The target is a lipoprotein from Enterobacterales, possibly just one domain of it.

Target sequence: MFFVLSLFLLSACSLQAEFTPEGENLNDATVGVPYYNQINIFGGIVLSYDIYGKQVIAGDIHPDNLGLHLQYCGDDEFNNCIQIRGIPTKAGIAKVRIHGGLGGGMLSKSGEFDKTYTVTIKDSEGSS

Starting nanobody, numbered sequentially along the chain: QVQLQESGGGLVQAGGSLRLSCAASGSISSIYEMGWYRQAPGKEREQVAGIFRRGLTKYADSVKGRFTISRDNDTVYLQMNSLKPEDTAVYYCAAQLISGDGFSLSPAYWGQGTQVTVSS

All structures and binding outcomes here are computed predictions, not measurements.

The effect of tyrosine in place of Phe52 (CDR2) and threonine in place of Phe103 (CDR3) is predicted to be positive, so this design becomes the template for further swaps. Tyr52 keeps an aromatic ring against target Ile45 and Phe78. Thr103 gives up packing on target Val56 and Gly100 and only grazes that area. The contacts do not explain the gain.

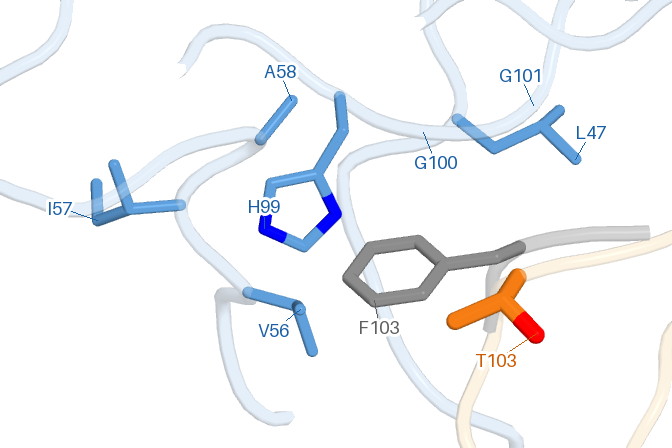
Threonine (orange) in place of Phe103 (gray), near target Leu47, Val56 and Gly100 (blue). Dashes in these pictures mark polar contacts in a single prediction; the text counts only contacts that most of the models share.

Serine in place of Gly35 (CDR1), asparagine in place of Lys58 (CDR2) and asparagine in place of Leu105 (CDR3) render the binder far less potent in the prediction. No reliable binding mode emerges. Leu105 lies against target Leu47 and Ser110, where a polar amide may fit poorly, but any of the swaps could be responsible.

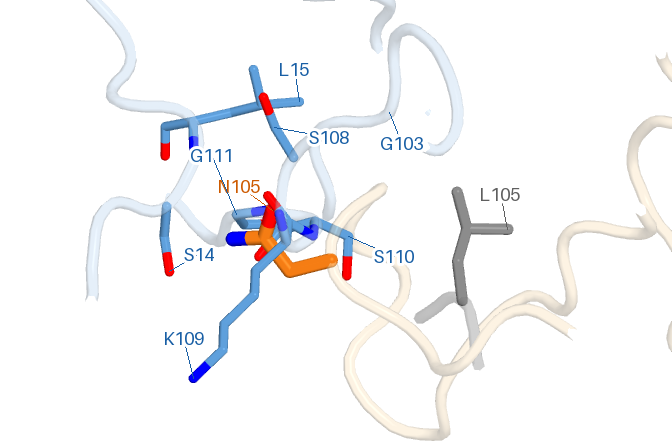
Asparagine in place of Leu105, overlaid on the template's pose, near target Gly103 and Ser110.

When you put glycine in place of Ser29 (CDR1) and glutamine in place of Leu56 (CDR2), predicted affinity roughly holds, and the template stays. Position 29 still just brushes target Ile51. Glutamine rests on target Glu77 and Phe78 as leucine does, suggesting that this spot tolerates a polar side chain.

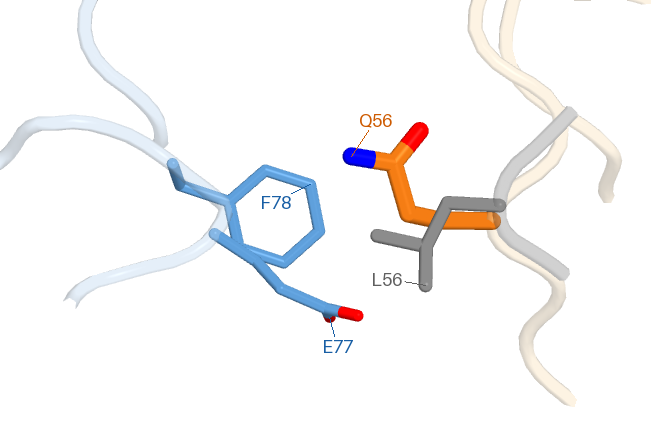
Glutamine in place of Leu56, beside target Glu77 and Phe78.

Introducing glutamine in place of Leu56, leucine in place of Thr57 (CDR2) and proline in place of Gly100 (CDR3) increases predicted affinity, giving a new template. Gln56 keeps its neighbors, and position 57 has no lasting target contact with either residue. Pro100 retains the backbone hydrogen bond to target Ile51 and adds packing there. That packing, or a stiffer loop, may help, though proline is not tested alone.

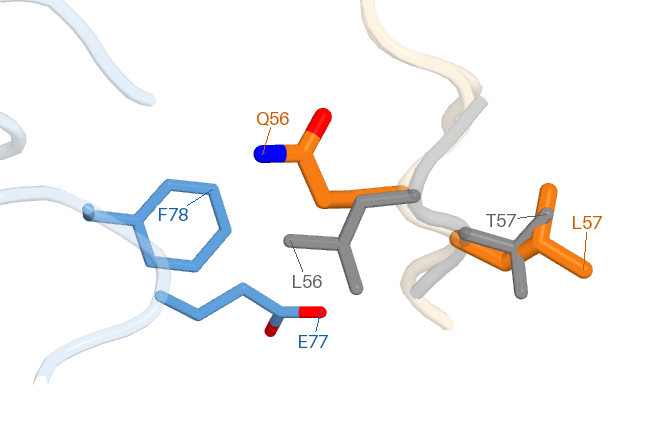
Glutamine in place of Leu56 and leucine in place of Thr57, near target Glu77 and Phe78.

Swap in asparagine in place of Arg54 (CDR2) and tyrosine in place of Ser99 (CDR3), and the design ends up a weaker predicted binder. Asn54 still meets target Tyr49, but Tyr99 loses serine's light touch on target Ile51, and Pro100 loses its bond there. New hydrogen bonds from binder Tyr32 and Arg53 to the target backbone apparently do not compensate.

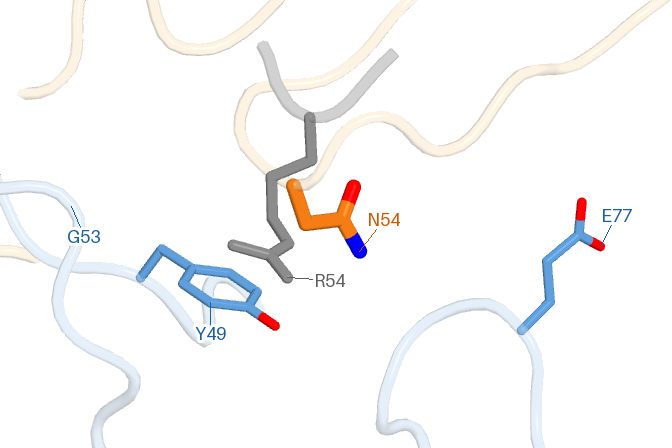
Asparagine in place of Arg54, near target Tyr49, Gly53 and Glu77.

With serine in place of Asp101 and isoleucine in place of Ala108, both in CDR3, predicted binding worsens sharply. Position 101 makes only glancing contacts either way. Ile108 still touches target Met106, but the binder shifts. Despite new bonds elsewhere, its framework Tyr37 loses a hydrogen bond to the Met106 backbone, Arg45 leaves target Leu107, and Tyr52 leaves target Phe78. Isoleucine may be too bulky here.

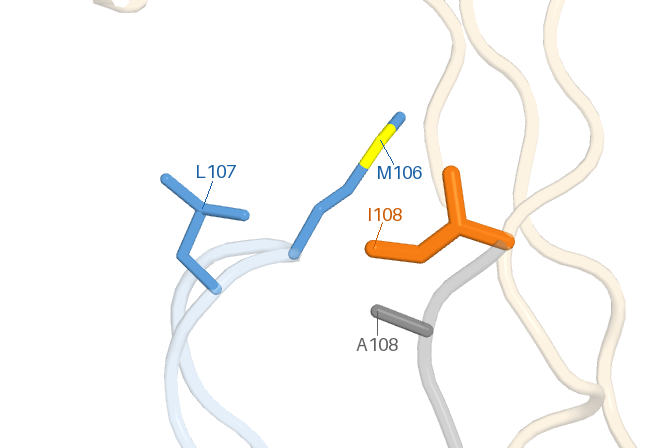
Isoleucine in place of Ala108, beside target Met106 and Leu107.

The predicted effect of alanine in place of Gly102 and glutamate in place of Thr103, both in CDR3, is negative. Ala102 settles against target Asp50 and Glu103 hydrogen-bonds to target His99, while Pro100 loses its bond to target Ile51. The loop may need glycine's flexibility, or the added charge may be unwelcome near acidic target residues.

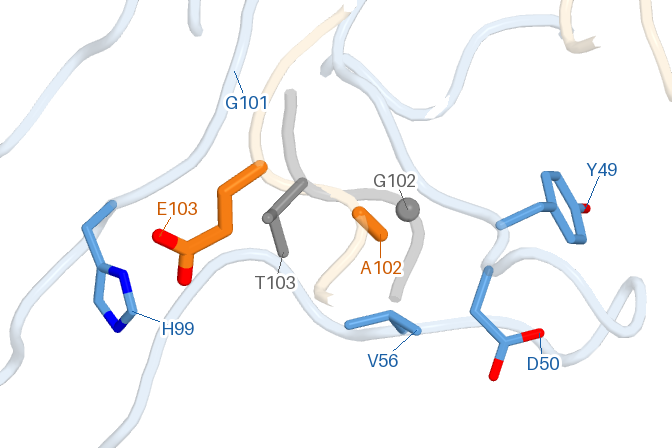
Alanine in place of Gly102 and glutamate in place of Thr103, near target Asp50 and His99.

Tryptophan in place of Tyr32 (CDR1), histidine in place of Arg53 (CDR2) and asparagine in place of Thr103 render the binder much less potent, as modelled. Trp32 spreads from target Leu47 onto Ile45 and Gly103, while Asn103 remains peripheral. His53 lies on target Tyr49, without arginine's packing and backbone hydrogen bond at target Ile51. That loss is a plausible cause.

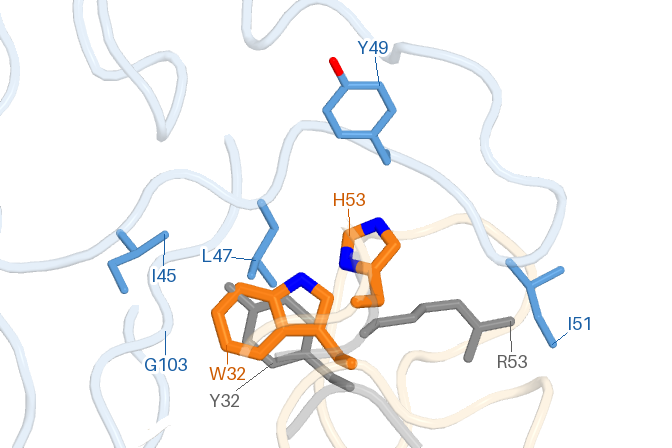
Tryptophan in place of Tyr32 and histidine in place of Arg53, near target Leu47, Tyr49 and Ile51.

When you put isoleucine in place of Arg53 and glycine in place of Leu105, predicted affinity falls steeply. Ile53 contacts target Tyr49 and Ile51, but its side chain cannot hydrogen-bond, and Pro100's bond to Ile51 goes too. Gly105 bonds to target Ser110 through its backbone but leaves target Leu47 without leucine's hydrophobic cover. Either swap could be costly.

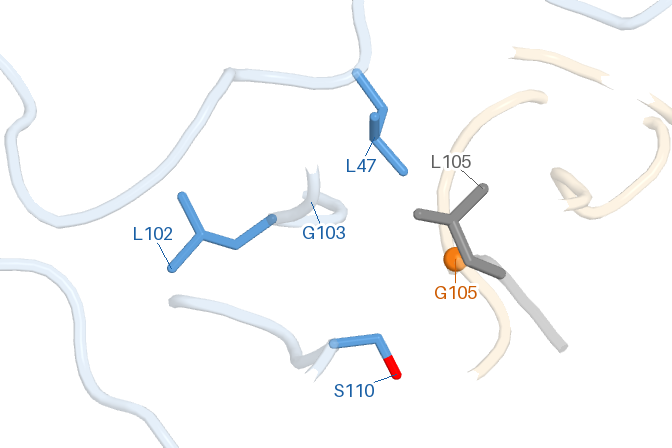
Glycine in place of Leu105, near target Leu47 and Ser110.

Introducing glycine in place of Arg54 and tyrosine in place of Thr103 increases predicted affinity, and this becomes the template. Tyr103 lies against target strand residues His99, Gly100 and Glu112 and hydrogen-bonds to His99, so both ring and hydroxyl seem useful. Gly54 hardly reaches target Tyr49, while binder Tyr32 now packs there and bonds to the backbone of target Ser48 and Tyr49. Removing arginine may make room for this. The gain belongs to the pair, and comes despite losing the contact between binder Arg45 and target Leu107 and Pro100's bond to target Ile51.

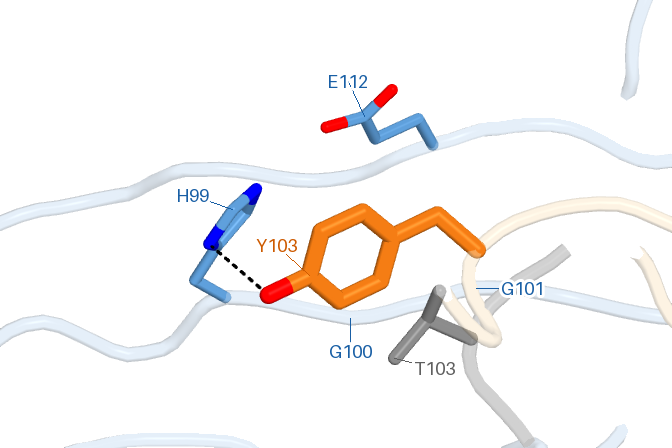
Tyrosine in place of Thr103, beside target His99, Gly100 and Glu112.

Swap in leucine in place of Tyr52 and arginine in place of Gln56, and the design ends up weaker in predicted binding. Leu52 keeps target Ile45 but loses Phe78. Gln56 in this template hydrogen-bonds to the backbone of target Glu77, and arginine extends that to Asp76. However, the bonds from binder Leu57 to Glu77 and binder Tyr32 to target Tyr49 disappear. A ring at 52 may seat this region better.

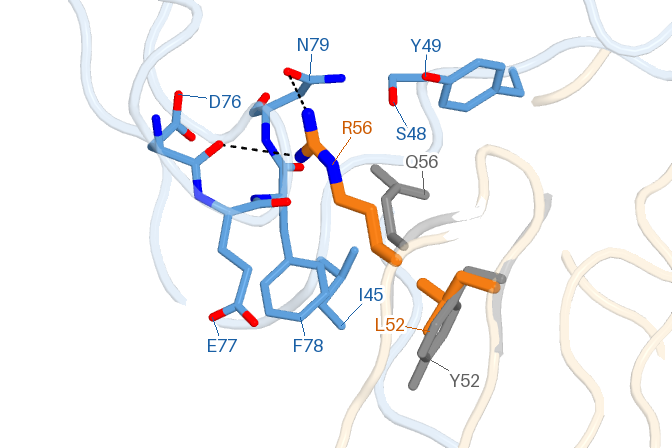
Leucine in place of Tyr52 and arginine in place of Gln56, near target Ile45, Asp76, Glu77 and Phe78.

With aspartate in place of Ser30 (CDR1), glycine in place of Tyr52 and glutamate in place of Gln56, predicted binding worsens greatly. Position 30 lets go of target Ile51, and position 52 of target Ile45 and Phe78. Glu56 keeps Phe78 but loses target Glu77, possibly because like charges repel.

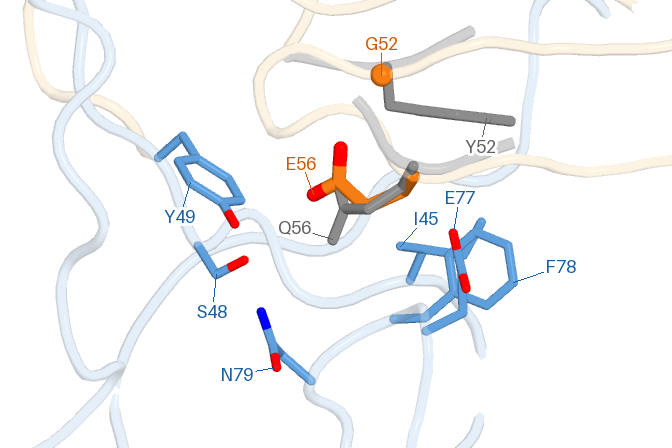
Glycine in place of Tyr52 and glutamate in place of Gln56, near target Ile45, Glu77 and Phe78.

The predicted effect of leucine in place of Tyr52, arginine in place of Gln56 and glycine in place of Gln96 (CDR3) is strongly negative. The first two swaps cost less without the third, which implicates Gly96. Leu52 does reach target Phe78 here, but glycine removes most of position 96's contact with target Met106. Glutamine probably helps enclose that methionine.

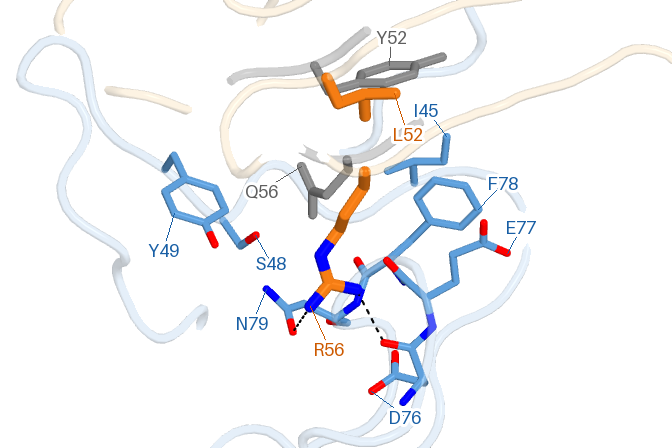
Leucine in place of Tyr52 and arginine in place of Gln56, near target Ile45, Glu77 and Phe78.

Isoleucine in place of Gly54 and tyrosine in place of Ser104 (CDR3) render the binder far less potent in the model. Ile54 presses on target Tyr49, while binder Arg53 loses its packing and Tyr32 its bond there, which suggests crowding. Tyr104, like serine, only skims the target, and neighboring Tyr103 loses target Glu112.

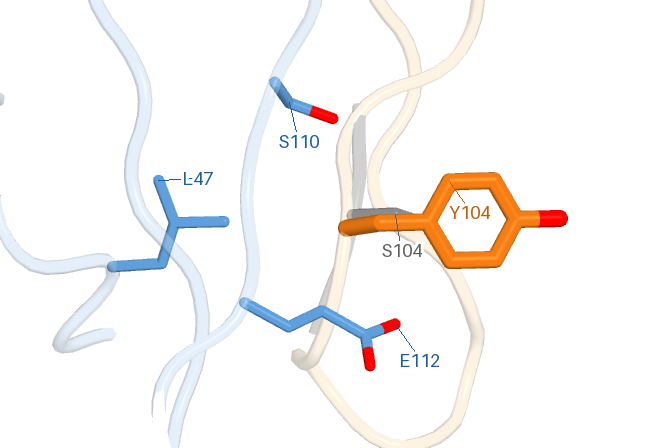
Tyrosine in place of Ser104, near target Leu47, Ser110 and Glu112.

When you put arginine in place of Tyr52 and tyrosine in place of Leu105, predicted affinity drops sharply, and the model finds no dependable pose. Arginine brings charge to a position facing hydrophobic target Ile45 and Phe78. Tyrosine may overfill the space by target Leu47 and Ser110.

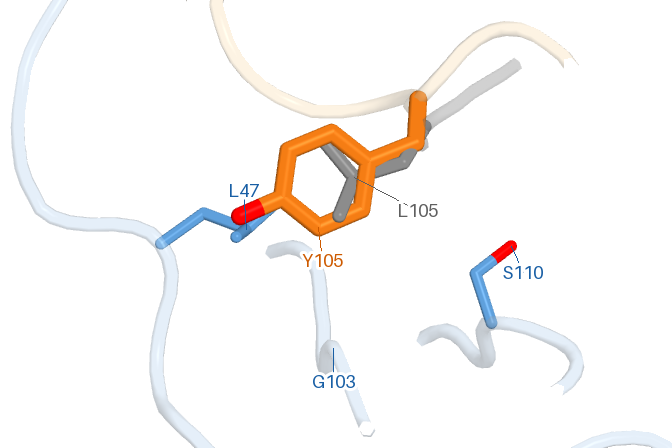
Tyrosine in place of Leu105, near target Leu47, Gly103 and Ser110.

Introducing glycine in place of Ser29, leucine in place of Tyr52 and threonine in place of Leu57 decreases predicted affinity. Position 29 still grazes target Ile51. Leu52 keeps only a faint contact with target Ile45, and Thr57 lacks the backbone bond to target Glu77. Every design with Leu52 falls behind, though always alongside other swaps.

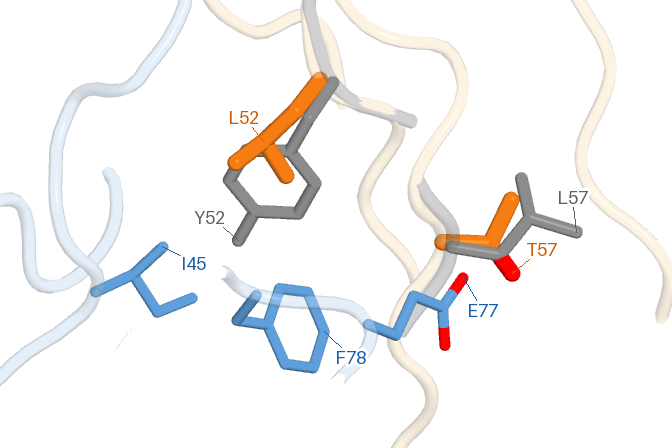
Leucine in place of Tyr52 and threonine in place of Leu57, near target Ile45, Glu77 and Phe78.

Swap in phenylalanine in place of Tyr32 and glutamate in place of Ala95 (CDR3), and the design ends up a much weaker predicted binder, with no trustworthy pose. Phenylalanine lacks the hydroxyl that bonds to the backbone of target Ser48 and Tyr49. Glutamate adds bulk and charge close to target Met106. Either could explain the loss.

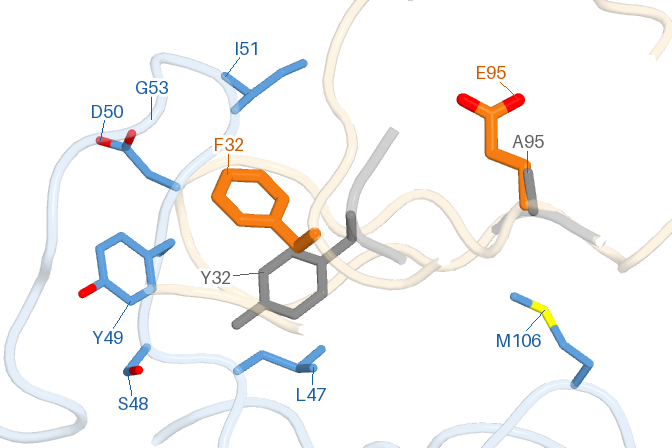
Phenylalanine in place of Tyr32 and glutamate in place of Ala95, overlaid on the template's pose, near target Ser48, Tyr49 and Met106.

The best design carries Tyr52, Gly54, Gln56, Leu57, Pro100 and Tyr103. It is predicted to bind far better than the start, with a confidently modelled interface.

Final sequence: QVQLQESGGGLVQAGGSLRLSCAASGSISSIYEMGWYRQAPGKEREQVAGIYRGGQLKYADSVKGRFTISRDNDTVYLQMNSLKPEDTAVYYCAAQLISPDGYSLSPAYWGQGTQVTVSS

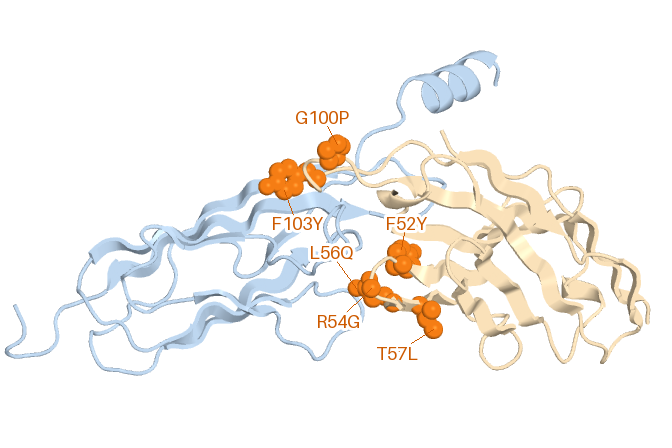
The final complex, with the target pale blue, the binder pale orange and the changed side chains as orange spheres.

The predictions favor enclosing target Met106 and Leu107 with binder Glu33, Tyr37, Ala94, Gln96, Ala108 and Trp110. Along the target loop from Leu47 to Ile51, they favor hydrogen-bond donors that also pack, namely Tyr32 and Arg53, with glycine leaving room at 54 and leucine at 105 covering Leu47. They also favor tyrosine at 52 against target Ile45 and Phe78, neutral glutamine at 56 by target Glu77, and tyrosine at 103 against target His99.

They disfavor trimming Gln96 to glycine. With less certainty, since the swaps come in combination, they disfavor losing the ring at 52, replacing Tyr32, Arg53 or Leu105, adding bulk at 54 or 108, and adding acidic side chains at this interface.